# Designing a minibinder against isopentenyl-diphosphate Delta-isomerase

A tryptophan, with its broad indole ring, marks one strand of the target, isopentenyl-diphosphate Delta-isomerase. All structures and changes in binding described here are predictions, not measurements.

Target: MNQMIEELLILVNQQDTPIGTMPKLLAHQRGCLHRAFSIFIFNHKNELLIQQRALHKYHSAGQWANSCCSHPRPQEETHDAALRRLNDELGFSTELKHVGEFIYKADVYGGLIEHEYDHLFVGYYDALVIPNPDEVSAIRWVSLDVLDKEIRIHPEKFTPWFKKIWEKYPLLNFYS

Starting binder: QSELEKELDKLMKEYASSDGPDSPDSPEDAAKAILAKAYSKMPSDYVQTAAEARRYYRRALRYVRRVRRERRRQ

The predicted pose of the binder on its target:
């Protein structure tokens, strides 16, 4: 029953300088800016691995997002956290390249506020993915053209942060 | 019976009938290879549920272990 006990997040300023820590739920209740990361995994066919959020999540349950999103622990380097969570959620390890940063703020269900200094990583993987069902509901490999059409036609199926990243960072930049 | 399950069953039968020296060394790797091949037969952008993938992996692994045990005894 203590699985719902606080995960601590790294609070940051607009320059990504640590200014403290805060329990995850409280940080989202107050809309505090905190460090996060988003991972984009491509295969040799230039398809993006997307995941469906588990149905029990507090917000955006059942919505599709990029390959993996999470938070570093206090004093954890963001690249190490990205490798750790990729393995925990999707069951594999691969090299990750830091390709950019993105500050994101959105109101989400239940009066919560997502406010993240989001670090963007790209990696490549061509083998079988066996996702962790405790964290991930489903996965798809999807071509960038099909994904672009799906986001435009059915934006309600995708998380707010994935849509905002999609608008700002053309996926050709990630691919190259 | 889903198309994925039909393909998995077919591939497991092929595994049991094959004595190929190219088989992966571990039962886990063999089961992953069988399941990966089954997924490769699905349409582009197939939705892979995490629960089904874990269930089919475990099923393939049990099958591979049984086949290998039977081969060692006979």
């Amino acid at each position: 029953m203590n699985q719902m006990i606080e995960e601590l997040l790294i609070l940051v300023n607009q320059q990504d300088t640590p200014i403290g820590t805060m329990p995850k739920l409280l940080a989202h209740q107050r809309g505090c800016l905190h460090r996060a990361f988003s991972i984009f995994i491509f295969n040799h066919k230039n398809e993006l691995l997307i995941q469906q959020r588990a149905l029990h999540k507090y917000h955006s349950a059942g919505q599709w997002a990029n390959s993996c999103c999470s938070h570093p622990r206090p004093q954890e380097e963001t690249h190490d956290a990205a490798l750790r969570r990729l393995n925990d959620e999707l069951g594999f390890s691969t090299e990750l390249k830091h390709v950019g940063e993105f500050i994101y703020k959105a109101d989400v269900y239940g009066g919560l506020i997502e406010h993240e200094y989001d670090h963007l990583f790209v990696g490549y993987y061509d083998a079988l993915v066996i996702p962790n069902p405790d964290e991930v509901s489903a996965i798809r490999w999807v071509s960038l053209d099909v994904l672009d059409k799906e986001i435009r036609i059915h934006p309600e199926k995708f998380t707010p942060w994935f849509k905002k990243i999609w608008e700002k960072y053309p996926l050709l930049n990630f691919y190259s | 019976q889903s198309e994925l399950e039909k393909e998995l069953d077919k591939l497991m039968k092929e595994y049991a009938s094959s004595d190929g020296p190219d088989s992966p060394d571990s039962p886990e790797d063999a089961a992953k290879a069988i399941l990966a091949k089954a997924y490769s037969k699905m349409p582009s952008d197939y939705v892979q549920t995490a629960a089904e993938a874990r269930r089919y992996y475990r099923r393939a692994l049990r099958y591979v272990r049984r086949v290998r045990r039977e081969r060692r005894r006979q």

That tryptophan is Trp141. The binder's second helix lies against target Leu128, the following loop runs along target Ile139 and Arg140, and the third helix covers target Ile130, Pro131 and Pro133. Substitutions are always in the binder, and each design is compared with the working design, the best so far.

## Gln48Ile/Ala53Gln

Loop residue Gln48 hydrogen-bonds to the backbone of target Val129 and pairs with target Ile139. Ala53, in helix 3, grazes target Ile130 and Pro131. The variant is predicted to bind worse. Gln53 now reaches the Val129 backbone, but the binder shifts and Ile48 loses the pairing. The longer side chain at 53 may be displacing the loop.

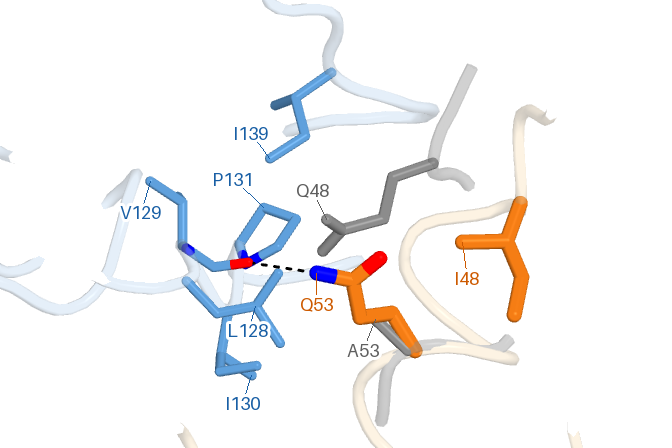
Gln48Ile/Ala53Gln near target Val129, Ile130 and Ile139, with old side chains gray, new ones orange and target residues blue. Dashes in these pictures mark polar contacts in a single prediction; the description keeps to bonds found in a majority of the models.

## Ala36Ser/Ala51Val

Ala36, in helix 2, rests against target Leu128, while Ala51 skims target Pro133. Predicted binding is essentially unchanged. Both replacements make only glancing contact, and binder Asp45 loses its salt bridge to target Arg140. Neither substitution is kept.

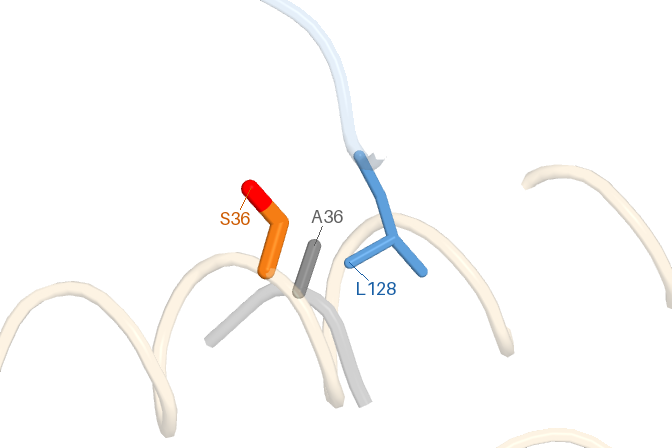
Ala36Ser beside target Leu128.

## Ala36His/Gln48Ile

Ala36 offers target Leu128 just a methyl group, and Gln48 links target Val129 and Ile139. The modelled interface improves, and this becomes the working design. His36 lies against target Ala127 and Leu128 and hydrogen-bonds to the backbones of Asp126 and Leu128. Ile48 keeps the Ile139 pairing this time, and binder Tyr39 moves from Leu128 to Trp141. Histidine's polar ring plausibly suits the exposed backbone, though neither substitution is tested alone.

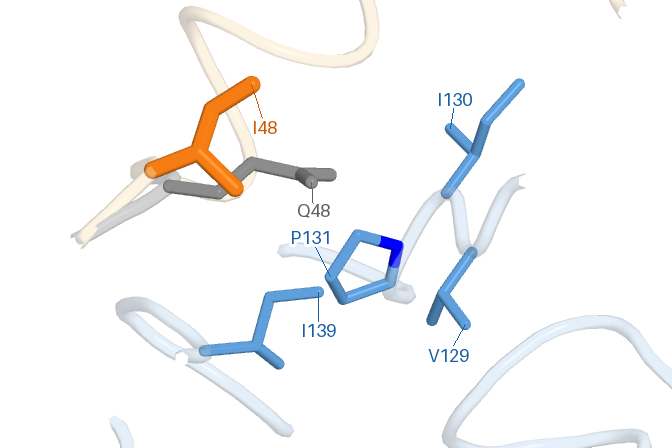
Gln48Ile near target Val129 and Ile139.

## His36Ile/Ser44Tyr

His36 binds the target backbone, and Ser44, in the loop, hydrogen-bonds to target Glu47. This pair is expected to hurt badly, and the binder cannot be placed reliably. Isoleucine's side chain forms no hydrogen bonds, and tyrosine may be too large for serine's place.

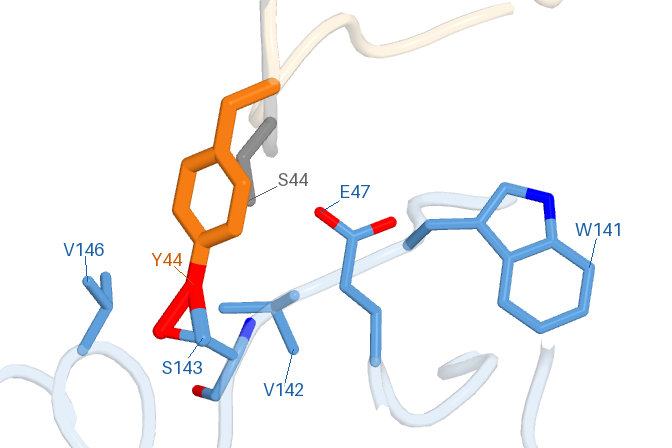
Ser44Tyr near target Glu47 and Ser143.

## Tyr39Arg/Asp45Gln

Tyr39 leans on target Trp141. Asp45 pairs with that residue's backbone and forms a salt bridge with target Arg140. The modelled interface deteriorates sharply. Both new residues merely brush the strand, suggesting that the aromatic contact, the backbone pairing or both matter.

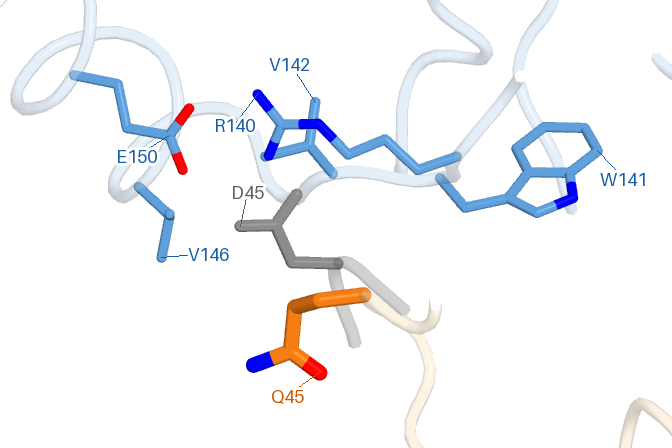
Asp45Gln near target Arg140 and Trp141.

## Leu35Phe/Ala50Ile

Leu35, in helix 2, contacts target Leu128. Ala50, in helix 3, nestles against target Pro131 and Pro133 and shares a backbone hydrogen bond with Ser137. The design is predicted to bind far worse, with no dependable binding arrangement. Both side chains grow, so crowding is a likely cause.

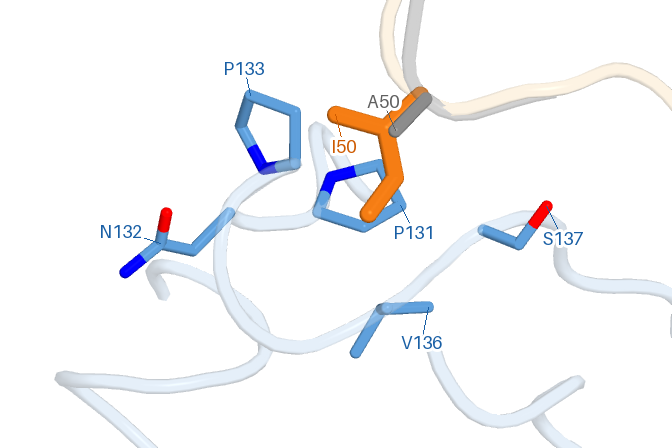
Ala50Ile, laid onto the earlier design's pose, near target Pro131, Pro133 and Ser137.

## Lys6Arg/Lys32Glu/His36Ala/Ile48Met

Lys6, in helix 1, has no lasting target contact. Lys32 and His36 meet target Leu128, and Ile48 meets target Ile139. Together the substitutions are predicted to destabilize the complex. Glu32 and Ala36 hardly reach Leu128, histidine's hydrogen bonds vanish, and Met48 retains only the backbone pairing. Any of these losses could contribute.

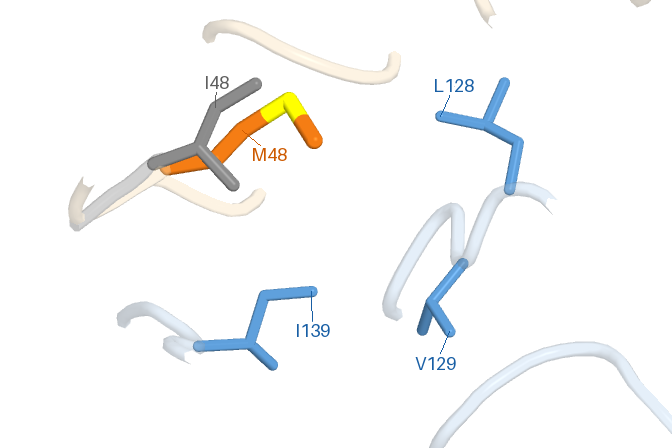
Ile48Met near target Leu128, Val129 and Ile139.

## Ser44Asp/Ala50Ser

Ser44 bonds to target Glu47, and Ala50 sits against the two target prolines. The change is expected to hurt. Ser50 adds hydrogen bonds to the backbones of target Val136 and Ser137, but Asp44 disengages and binder Asp45 loses its pairing with Trp141. Repulsion between Asp44 and target Glu47 may outweigh any gain.

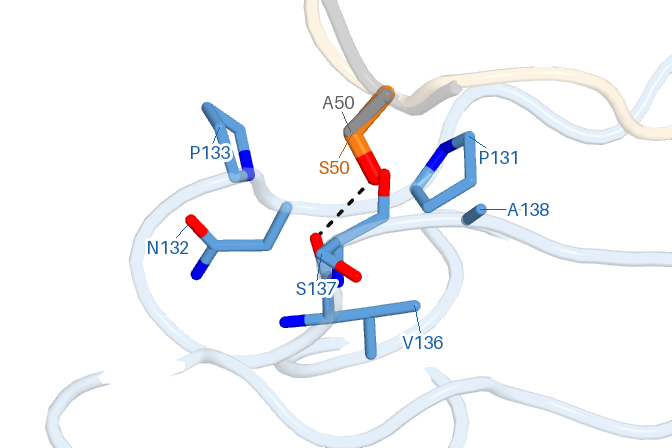
Ala50Ser near target Pro131, Val136 and Ser137.

## Ile48Tyr/Tyr57Phe

Ile48 lies on target Ile139, and Tyr57, in helix 3, on target Ile130. Much worse binding is predicted. Both contacts survive, and Tyr48 even bonds to the target Val129 backbone. However, binder Ser44 and Asp45 lose their links to target Glu47, Arg140 and Val142. The bulky ring may disturb the loop, although the contacts scarcely explain so large a drop.

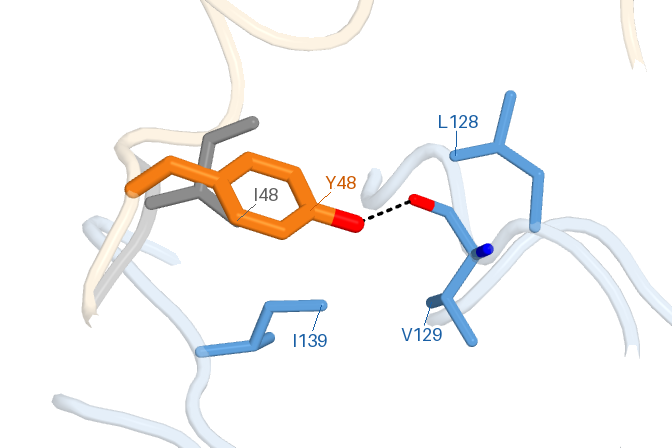
Ile48Tyr near target Val129 and Ile139.

## Ala53Ser/Arg54Glu

In helix 3, Ala53 touches target Ile130 and Arg54 touches target Pro133. The modelled interface deteriorates. Ser53 makes only faint contact, Glu54 makes none that lasts, and binder Tyr39 leaves Trp141. This nonpolar patch probably prefers a methyl group and arginine's long aliphatic stem.

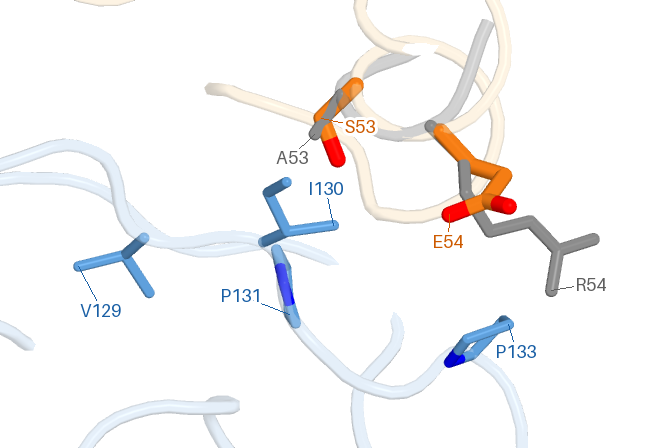
Ala53Ser/Arg54Glu near target Ile130, Pro131 and Pro133.

## Tyr39Ile/Arg54Asp

Tyr39 contacts target Trp141, and Arg54 contacts target Pro133. This design is predicted to bind worse. Both contacts disappear, as do polar links from binder Ser44 and Asp45. Isoleucine lacks tyrosine's flat ring, and aspartate, like glutamate, seems a poor partner for proline.

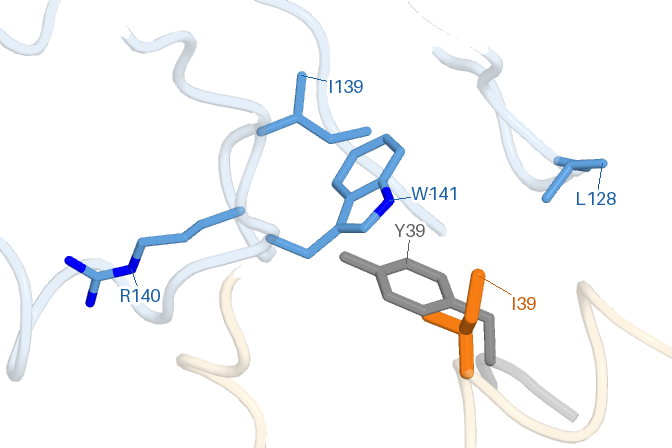
Tyr39Ile near target Leu128 and Trp141.

## Val47Ile/Ala50Leu

Val47, in the binder's loop, touches target Trp64 and Arg140, while Ala50 sits close to target Pro131 and Pro133. The pair is predicted to destabilize the complex severely, leaving its geometry uncertain. The change at 47 is modest, so suspicion falls again on bulk at 50.

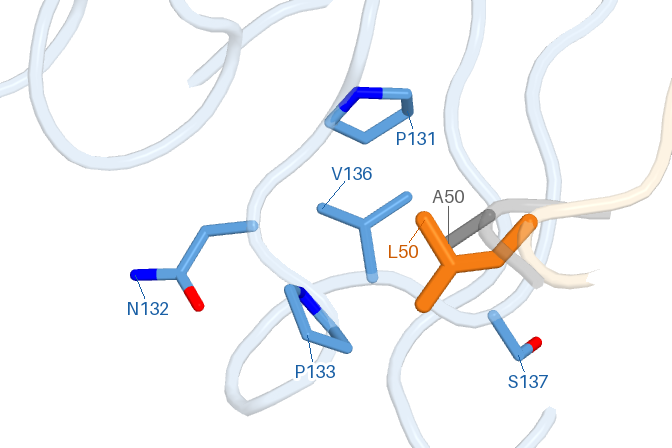
Ala50Leu near target Pro131, Pro133 and Ser137.

## Lys6Arg/Asp45Gly

Lys6 makes no steady contact. Asp45 engages target Arg140, Trp141 and Val142, but also lies near the negatively charged target Glu150. These substitutions are expected to help, and both enter the working design. Arg6 remains uninvolved, while Gly45 keeps the Trp141 backbone pairing, so the salt bridge appears dispensable. Glycine may relieve charge repulsion and let the loop fit the strand more easily, something glutamine's side chain could hinder.

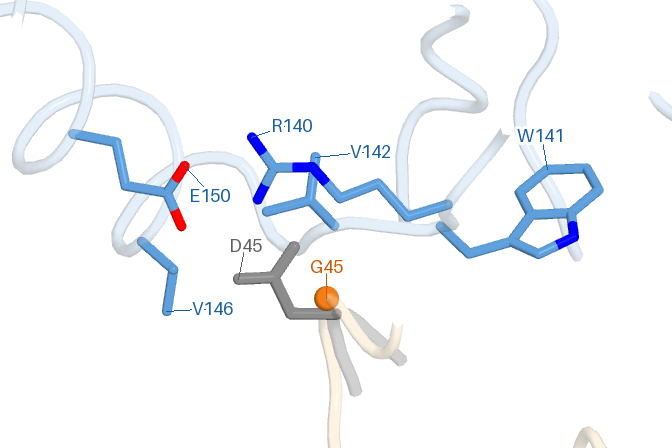
Asp45Gly near target Arg140, Trp141 and Glu150.

## Leu35Lys/Ala50Tyr

Leu35 covers target Leu128, and Ala50 adjoins the target prolines. Predicted binding is far worse, and no credible arrangement emerges. Lysine brings charge to a hydrophobic contact, and tyrosine probably overfills alanine's space.

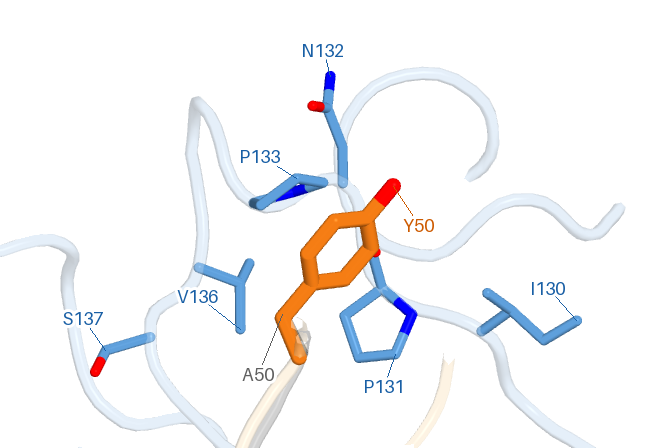
Ala50Tyr, laid onto the earlier design's pose, near target Pro131 and Pro133.

## Leu35Lys/Val47Leu/Ile48Phe/Ala50Glu

These binder positions contact target Leu128, Trp64 with Arg140, Ile139, and the prolines, respectively. The combination is expected to hurt greatly, and the binder's position is again unresolved. Blame cannot be divided, but the design repeats suspect features: charge at 35, a ring at 48 and bulk at 50.

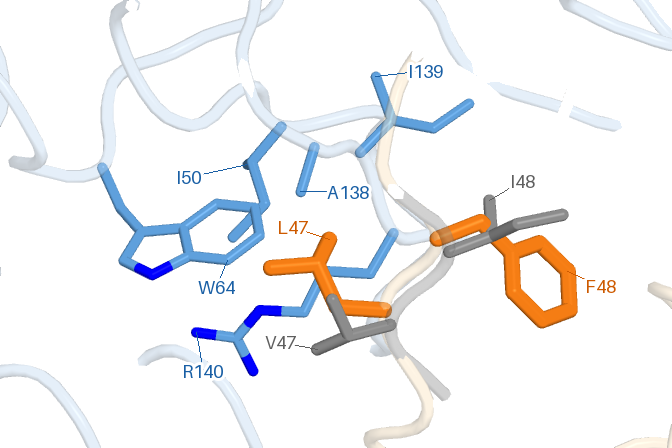
Val47Leu/Ile48Phe, laid onto the earlier design's pose, near target Trp64, Ile139 and Arg140.

## Asp25Leu/Val47Glu/Ala53Val/Arg72Gly

Asp25 and Arg72 have no steady target contacts. Val47 touches target Trp64 and Arg140, and Ala53 touches target Ile130. The modelled interface improves, and all four substitutions are kept. Binder Glu47 adds contact with target Ala138, Val53 adds target Pro131, and the Gly45 backbone now bonds to target Arg140. Leu25 and Gly72 stay out of contact. Valine probably fills the nonpolar patch better, and glutamate may suit the nearby positive Arg140, though no salt bridge is seen.

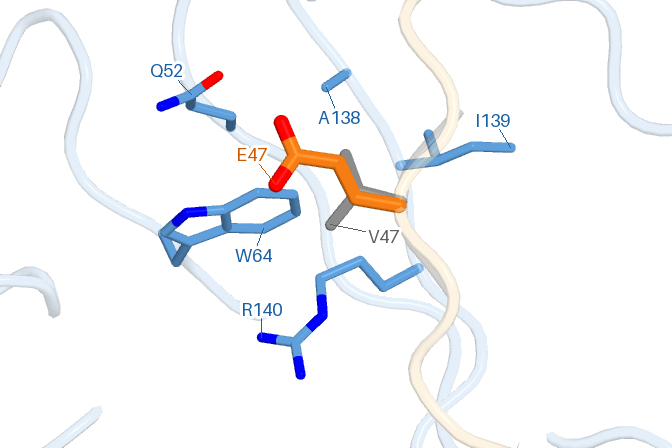
Val47Glu near target Trp64, Ala138 and Arg140.

## The resulting binder

This last design is the best overall. It carries Lys6Arg/Asp25Leu/Ala36His/Asp45Gly/Val47Glu/Gln48Ile/Ala53Val/Arg72Gly and is predicted to bind far better than the start, with a confidently modelled interface.

Final binder: QSELERELDKLMKEYASSDGPDSPLSPEDAAKAILHKAYSKMPSGYEITAAEVRRYYRRALRYVRRVRRERGRQ

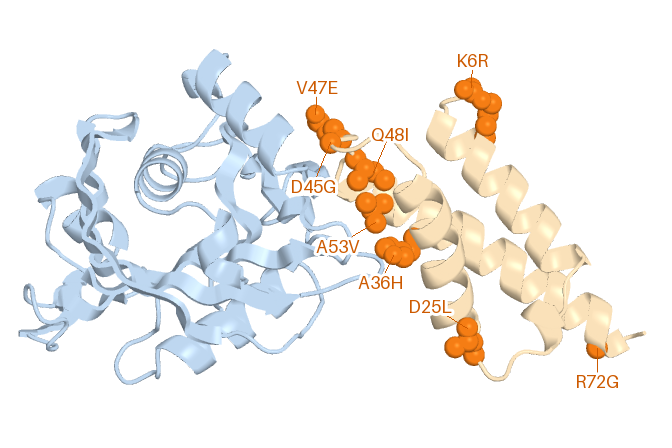
The final complex, with the target pale blue, the binder pale orange and side chains that differ from the start as orange spheres.

## What this target wants

The predictions favor a binder that pairs its backbone with the target strand, from positions 45, 48 and 50 to Trp141, Ile139 and Ser137. In the binder's loop they favor serine at 44, glycine at 45, glutamate at 47 and isoleucine at 48.

On helix 2, the favored arrangement has Lys32 and Leu35 against target Leu128, His36 bonding to the neighboring backbone, and aromatic Tyr39 on target Trp141. On helix 3, it has tiny Ala50, compact nonpolar Val53 and the longer Arg54 and Tyr57 covering target Ile130 and the prolines.

The clearest thing to avoid is bulk at 50, since every design with a residue larger than serine there is predicted to bind far worse. Rings at 48, acids at 44 or 54, polar residues at 53, and replacing Leu35 or Tyr39 also appear unfavorable. Because substitutions always come in groups, each of these preferences remains an inference.